The target is a DUF937 domain-containing protein from Streptomyces, possibly just one domain of it. Its site consists of two short loops and their flanking helices, and the binder is an antibody Fv.

Target sequence: MGDDALRDDVLEELGEDRIQELAGELGTDSEGARQVVAATVSALPADFGERPGGGLMSGVLARISAPVAESVAARTGIPVATVSRALELLLPVIATTLAKRRKG

Starting antibody: VH: QITLKESGPTLVKPTQTLTLTCTFSGFSLSADNLRVSWIRQPPGKALEWLASILGKDLKFYNPSLKSRLTVTKDTSKNQVVLTMTNMDPVDTATYYCARQLFHTFAYWGQGTLVTVSS VL: DIQMTQSPSSLSTSVGDRVTITCRASQDIRRYLAWYQQKPGKAPKLLIYDASTLFSGVASRFSGSGSGTDFTFTISSLQPEDVATYFCQQHVDYPWTFGQGTKLEIK

In silico complex, binder last:
């Protein structure tokens, strides 16, 4: 995937503690959490993070998270509500990671 | 044609570890779209989901049993393996493996009854 | 965990009759509900997923409806081969959970 650099930056931004928290939320292990991060990055709309203000307002994240959750669920086979809980942690981190890359 | 078959012991003593094997034919276990679950049914009771293994090595466990369960795959033998530790008579059930389609269980093995008793 | 409650627990009716079984979820599961048929000594057979979508090869006399928390499974005209126990399953969230079953018999 052309998303390997973003995936790696997101994993670094999360850090091992939050990767383990994500794993617990999903009912999996650290390797499984890393696979979900990869799937989430691949499922993002091409314009994620291109909106003015970085798309970090809670209403914008909620509107975007449902299609991403459905895409990740379809790609992985993970139930959609399980994915949705993981995205509450992931989407803000991905947005922060993208904002940092554009500034710098 | 996709088929699944469970194999393993039919009688296990309390405290022992159960190991069950699901053998597939009609598809490759090495495919990134692998979606297999273990489900059990105590006699006369509802089905209970135990564990899933998805894609490359993405594993999920029923939280009520997570400390006792391990699911793995062996691609050279086209098999998925369930291990359940510290067996108890309440774990007596028919154990199924199933392949997932649309987050549901479209293809099932015939099941294997495992009895846990002294 | 999402609890699935079926009604009735058993049902006895005649060939040709319309059969209705209900399933209630303890929380909103949208349309993510499946129905299975299980005959004695056999594994469950998937009939319906996503509340109303018929699985490939399943007879058209079977149907499902509902969303949210209340779901209905219908056999439009009962056939002798439909004697079985029927289960619902939510497929929205881990752990996946099943209803306790409805045993269907013919008078």
């Amino acid at each position: 995937m052309g998303d390997d650099a973003l995936r790696d930056d997101v994993l670094e931004e999360l850090g091992e503690d939050r990767i383990q928290e994500l794993a617990g939320e999903l009912g999996t292990d650290s390797e499984g959490a890393r696979q979900v991060v990869a799937a989430t990055v691949s499922a993002l709309p091409a314009d994620f993070g291109e909106r003015p203000g970085g798309g970090l307002m809670s209403g914008v994240l909620a509107r975007i998270s449902a299609p991403v959750a459905e895409s990740v669920a379809a790609r992985t086979g993970i139930p959609v509500a399980t994915v949705s809980r993981a995205l509450e942690l992931l989407l803000p981190v991905i947005a922060t990671t993208l904002a940092k890359r554009r500034k710098g | 044609q996709i088929t699944l078959k469970e194999s393993g012991p039919t009688l296990v003593k309390p405290t022992q570890t159960l190991t069950l094997t699901c053998t597939f034919s009609g598809f490759s276990l090495s495919a990134d779209n692998l979606r297999v679950s273990w489900i059990r049914q105590p006699p006369g009771k509802a089905l209970e989901w135990l564990a899933s293994i998805l894609g490359k090595d993405l594993k999920f466990y029923n939280p009520s049993l997570k400390s006792r369960l391990t699911v793995t795959k062996d691609t050279s033998k086209n098999q998925v393996v369930l291990t359940m530790t510290n067996m108890d008579p309440v774990d007596t059930a028919t154990y199924y493996c199933a392949r997932q389609l649309f987050h549901t269980f479209a293809y099932w093995g015939q099941g294997t009854l495992v009895t846990v008793s002294s | 965990d999402i609890q699935m409650t079926q009604s009735p627990s058993s049902l006895s009716t005649s060939v040709g009759d319309r059969v209705t079984i209900t399933c209630r979820a303890s929380q909103d599961i949208r349309r993510y509900l499946a129905w299975y048929q299980q005959k004695p000594g056999k594994a469950p057979k998937l009939l319906i997923y996503d509340a109303s979508t018929l699985f490939s090869g399943v007879a058209s006399r079977f149907s499902g409806s509902g969303s949210g928390t209340d779901f209905t499974f219908t056999i439009s005209s009962l056939q002798p081969e439909d004697v079985a126990t029927y289960f619902c399953q939510q497929h929205v969230d881990y752990p996946w959970t099943f209803g306790q079953g409805t045993k269907l018999e013919i008078k």

The target loops span G27 to D29 and G77 to P79. Numbering runs sequentially along each chain rather than following an antibody scheme. All structures, and all effects of mutations on binding, are computed rather than measured.

## Variant 1

What does heavy-chain R35K+Y61N do to the starting design?

Prediction: It comes out far behind, with no reliable pose. In CDR-H1, R35 hydrogen-bonds to the backbone of target A74 and R75 and rests against G77, while heavy-chain Y61 only grazes target G27. Lysine keeps the charge but may not reproduce arginine's spread of hydrogen bonds.

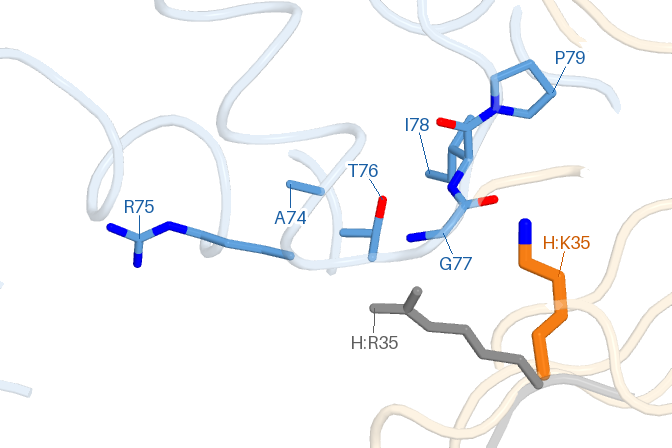
Heavy-chain R35K is overlaid on the earlier pose near target A74 to P79, with the old side chain gray, the new orange and the target blue. Dashes in these pictures mark polar contacts in a single prediction; the description keeps to bonds found in a majority of the models.

## Variant 2

How does heavy-chain R35S+L58E fare?

Prediction: This pair falls far behind the start and cannot be placed with confidence. Serine is probably too short for R35's backbone bonds. In CDR-H2, L58 lies against target G32 and I78, a nonpolar patch likely to suit glutamate poorly.

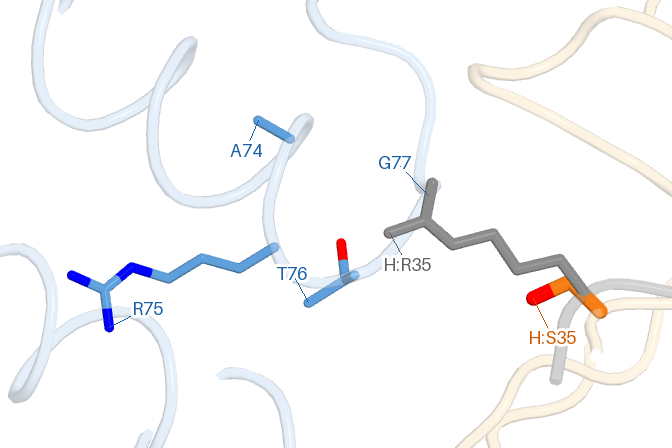
Heavy-chain R35S is overlaid on the earlier pose beside target A74 to G77.

## Variant 3

What about heavy-chain N33S+H103M with light-chain W96F?

Prediction: The variant lands far behind the start, its pose uncertain. H103 in CDR-H3 hydrogen-bonds to the backbone of target A73, G77 and I78, which methionine's side chain cannot match. W96 in CDR-L3 covers target P79, and phenylalanine offers a smaller ring. Heavy-chain N33 has no stable contact to lose.

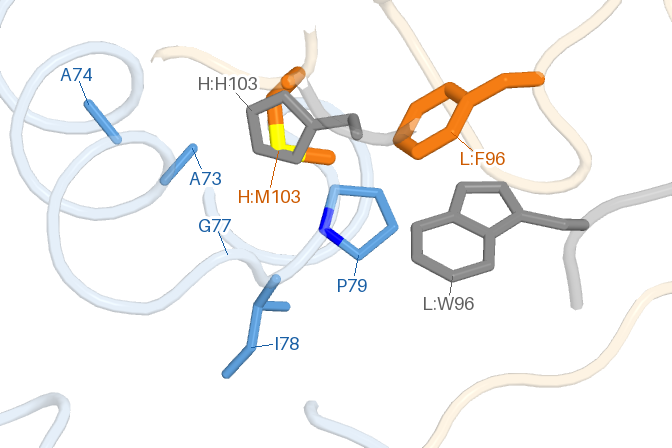
Heavy-chain H103M and light-chain W96F appear with target A73, G77, I78 and P79.

## Variant 4

Where does heavy-chain K56R with light-chain V92I stand?

Prediction: It comes out ahead of the start, and both mutations carry forward in the current lead. In CDR-L3, I92 keeps valine's backbone hydrogen bonds to target V80 and A81. In CDR-H2, K56 brushes target Q35, whereas R56 makes no lasting contact. These contacts do not explain the gain.

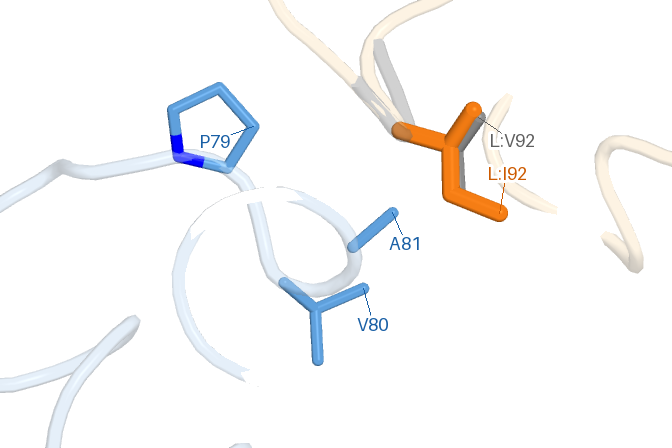
Light-chain V92I is shown beside target P79, V80 and A81.

## Variant 5

What follows from heavy-chain R35Y with light-chain I92L?

Prediction: The design drops far behind the current lead and has no dependable pose. A rigid tyrosine seems unable to replace arginine's bonds to target A74 and R75. Leucine could in principle keep I92's backbone bonds, but its effect is not isolated.

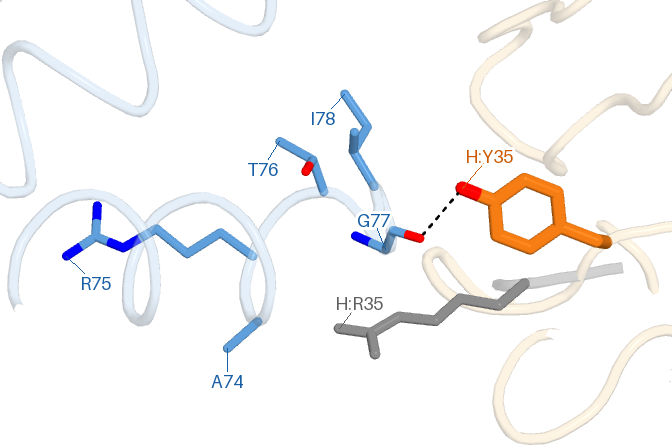
Heavy-chain R35Y is drawn with target A74 to I78.

## Variant 6

How does heavy-chain D57T+L58T compare?

Prediction: It finishes far behind, without a clear placement. Within CDR-H2, D57 only skims target Q35, so the likelier cost is exchanging the leucine against target G32 and I78 for a shorter, more polar threonine.

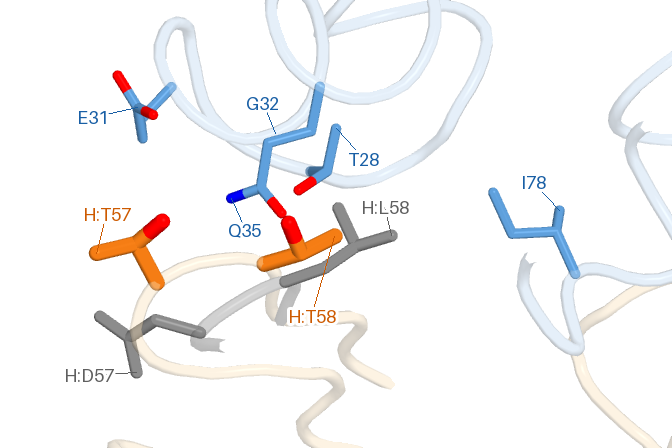
Heavy-chain D57T+L58T is overlaid on the earlier pose near target G32, Q35 and I78.

## Variant 7

What happens with heavy-chain D57Y+F60H and light-chain D93M?

Prediction: Together they come out far behind, and the pose is unresolved. F60 in CDR-H2 nestles against target L26, T28 and I78, where histidine may be too polar. D93 in CDR-L3 touches target A81, hydrogen-bonds to T82 and forms a salt bridge with R85. Methionine supplies neither polar interaction, while heavy-chain Y57 adds bulk at the rim.

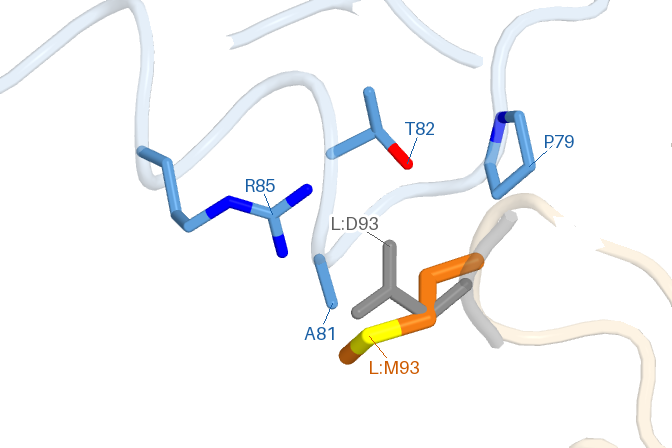
Light-chain D93M is overlaid on the earlier pose by target A81, T82 and R85.

## Variant 8

And heavy-chain Y61L with light-chain D93S?

Prediction: This variant is far behind the current lead, with no trustworthy pose. Serine lacks aspartate's charge and reach toward target R85. Y61 in CDR-H2 hardly meets the target, though its ring might support the antibody loop.

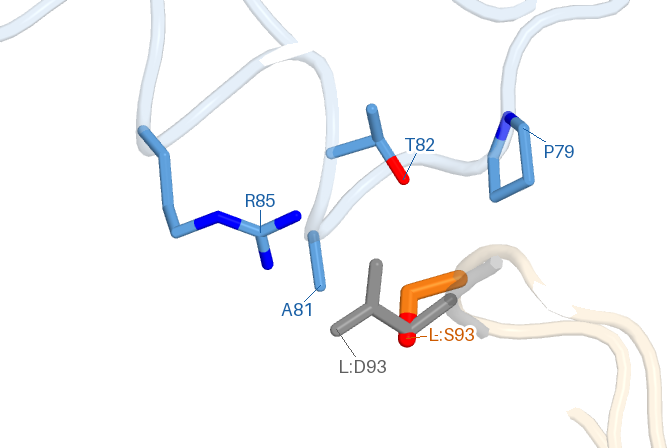
Light-chain D93S is overlaid on the earlier pose near target A81, T82 and R85.

## Variant 9

What comes of heavy-chain H103M with light-chain H91Y+D93N?

Prediction: It comes out behind, though it keeps a pose. M103 still lies against target G77, I78 and P79 but loses histidine's backbone hydrogen bonds, a plausible cost. N93 retains contact with target A81 and T82 and replaces the R85 salt bridge with a hydrogen bond. Y91 in CDR-L3, like the histidine before it, only grazes target P79.

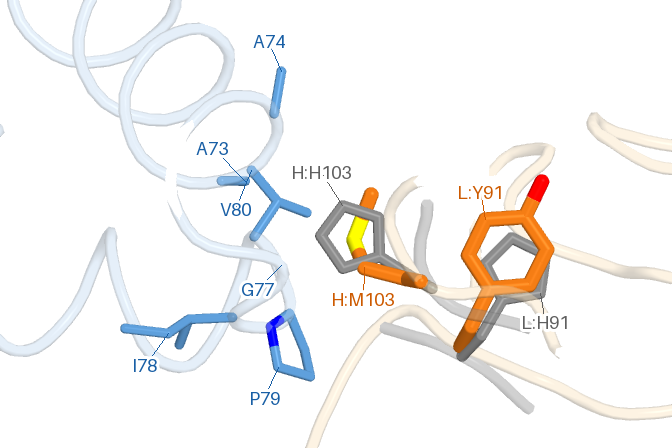
Heavy-chain H103M and light-chain H91Y appear with target A73 and G77 to V80.

## Variant 10

How does the design respond to heavy-chain R35G+K59N?

Prediction: It slips far behind and cannot be positioned reliably. Glycine removes the whole side chain that reaches target A74 and R75. K59 in CDR-H2 bonds to target T28 through its own backbone, which asparagine could in principle preserve.

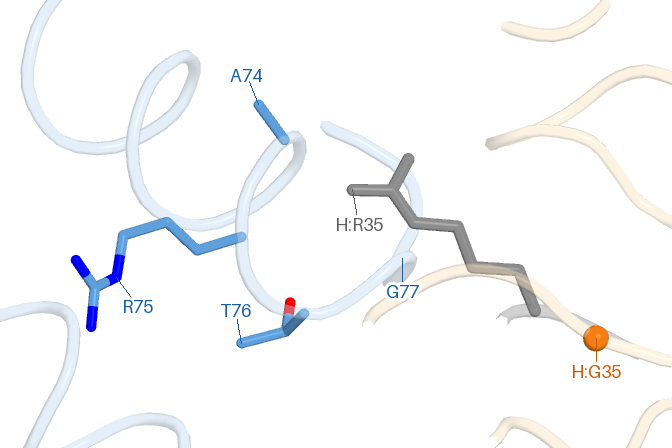
Heavy-chain R35G is shown with target A74 to G77.

## Variant 11

What is the effect of heavy-chain L58S+K59S+H103G?

Prediction: The trio ends far behind, with no settled pose. All three side chains shrink, probably removing L58's packing against target G32 and I78 along with H103's hydrogen bonds. The individual costs cannot be separated.

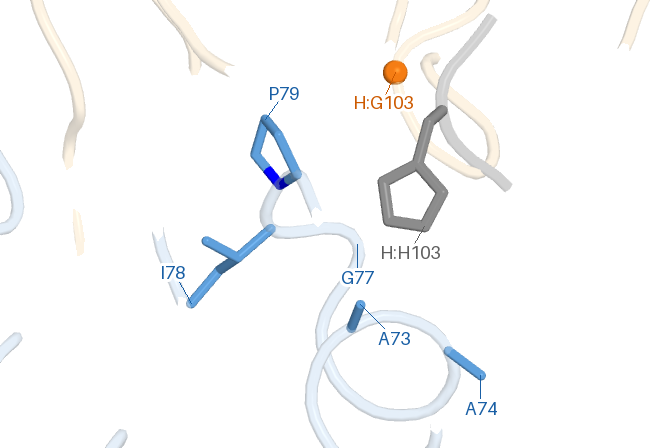
Heavy-chain H103G is overlaid on the earlier pose by target A73, G77, I78 and P79.

## Variant 12

Where does heavy-chain Y61L+H103V with light-chain Y32P land?

Prediction: It lands far behind, its placement uncertain. Valine cannot make H103's side-chain hydrogen bonds. Proline removes the CDR-L1 ring lying against target V80 and may distort that loop. Y61L, also present in variant 8, could contribute.

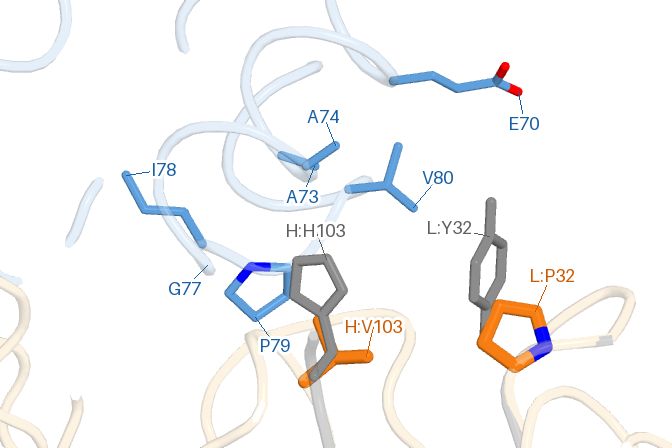
Heavy-chain H103V and light-chain Y32P are overlaid on the earlier pose near target E70, A73, G77 and V80.

## Variant 13

What does heavy-chain K59L with light-chain R30Y do?

Prediction: It puts the design far behind, without a credible pose. R30 in CDR-L1 forms a salt bridge with target E70, which neutral tyrosine cannot keep. K59 bonds to target T28 through its backbone, so any cost of leucine is less evident.

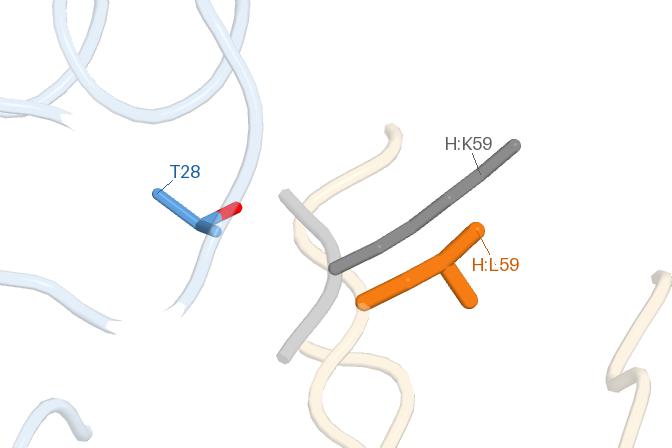
Heavy-chain K59L is drawn beside target T28.

## Variant 14

How does heavy-chain L101E with light-chain H91Y fare?

Prediction: The pair comes out ahead, and both mutations join the current lead. Neither leucine nor glutamate at this CDR-H3 position holds a steady target contact, and light-chain residue 91 still just brushes target P79. Heavy-chain H103 even loses its bond to target G77 and its packing against I78, so the contacts leave the gain unexplained.

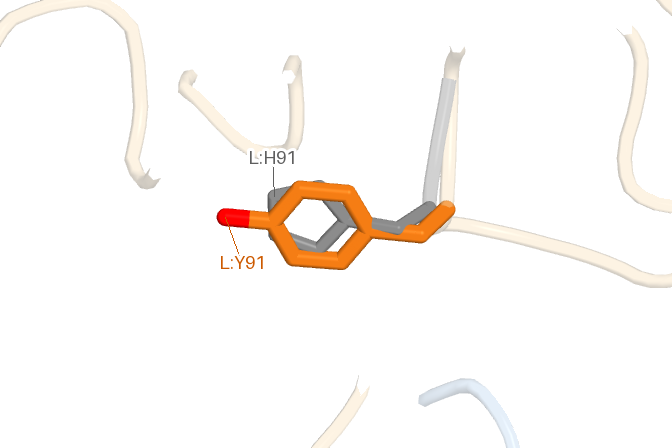
Light-chain H91Y is shown with no target residue near enough to draw.

## Variant 15

What about heavy-chain A31S+F102R with light-chain D93N?

Prediction: This variant moves ahead and becomes the current lead. N93 keeps the contacts with target A81 and T82 and hydrogen-bonds to R85, suggesting the salt bridge is dispensable. Residue 31 in CDR-H1 has no stable contact before or after, and residue 102 in CDR-H3 only skims target G77, so the source of the gain is unclear. With H91Y and D93N both now tolerated, H103M looks the likeliest liability in variant 9.

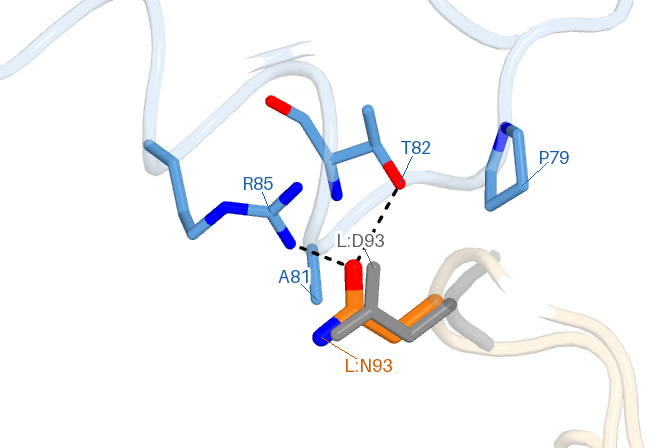
Light-chain D93N appears with target P79, A81, T82 and R85.

## Variant 16

What happens with heavy-chain Q100R and light-chain I92V?

Prediction: They come out far behind the current lead. R100 in CDR-H3 keeps glutamine's bond to the target G77 backbone and adds packing there, while V92 loses both packing and a backbone bond with target V80. Heavy-chain R35 and L54 lose their packing against target G77 and I78 respectively, and H103 its bond to target A73. The larger arginine may crowd its neighbours.

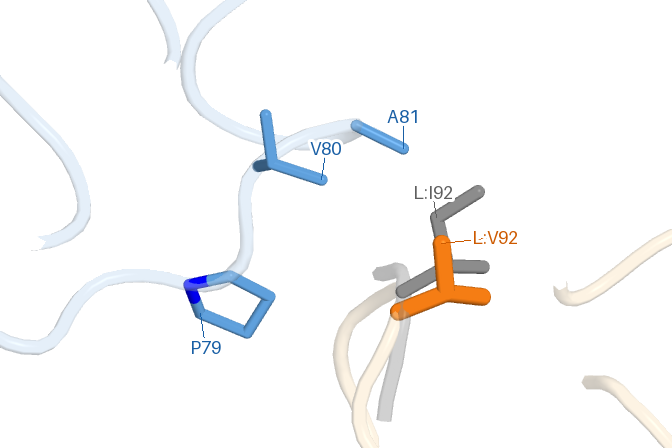
Light-chain I92V is drawn beside target P79, V80 and A81.

## What the target wants

Variant 15 is the best design, far ahead of the start in the prediction and with a confidently modelled interface. It carries heavy-chain A31S+K56R+L101E+F102R and light-chain H91Y+V92I+D93N.

Final antibody: VH: QITLKESGPTLVKPTQTLTLTCTFSGFSLSSDNLRVSWIRQPPGKALEWLASILGRDLKFYNPSLKSRLTVTKDTSKNQVVLTMTNMDPVDTATYYCARQERHTFAYWGQGTLVTVSS VL: DIQMTQSPSSLSTSVGDRVTITCRASQDIRRYLAWYQQKPGKAPKLLIYDASTLFSGVASRFSGSGSGTDFTFTISSLQPEDVATYFCQQYINYPWTFGQGTKLEIK

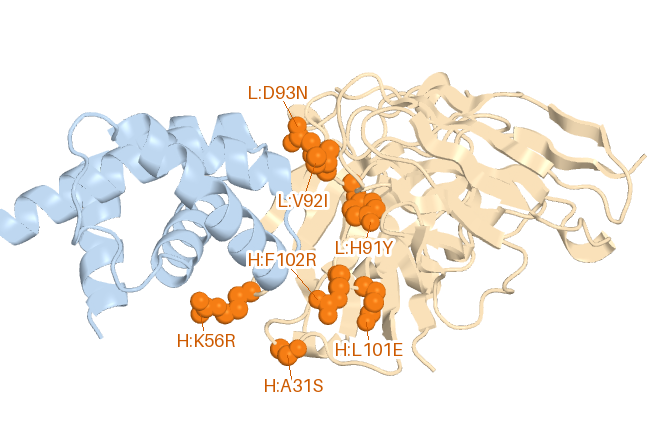
The final complex shows the target in pale blue, the antibody in pale orange and the mutated side chains as orange spheres.

The predictions favor side chains that hydrogen-bond to the target backbone from A73 to G77, supplied by heavy-chain R35, Q100 and H103. Around them they favor nonpolar and aromatic packing: heavy-chain L54, L58 and F60 against target I78, light-chain Y94 and W96 against P79, and light-chain Y32 and I92 against V80. At the edges, the preferred design pairs positive light-chain R30 with target E70 and offers target T82 and R85 a polar partner at light-chain 93, where asparagine or aspartate serves.

The predictions argue against replacing heavy-chain R35 or H103, making heavy-chain L58 polar, or enlarging heavy-chain Q100, although each is an inference from combined mutations. They favor keeping that core and varying its margins, with only conservative exchanges at firm contacts.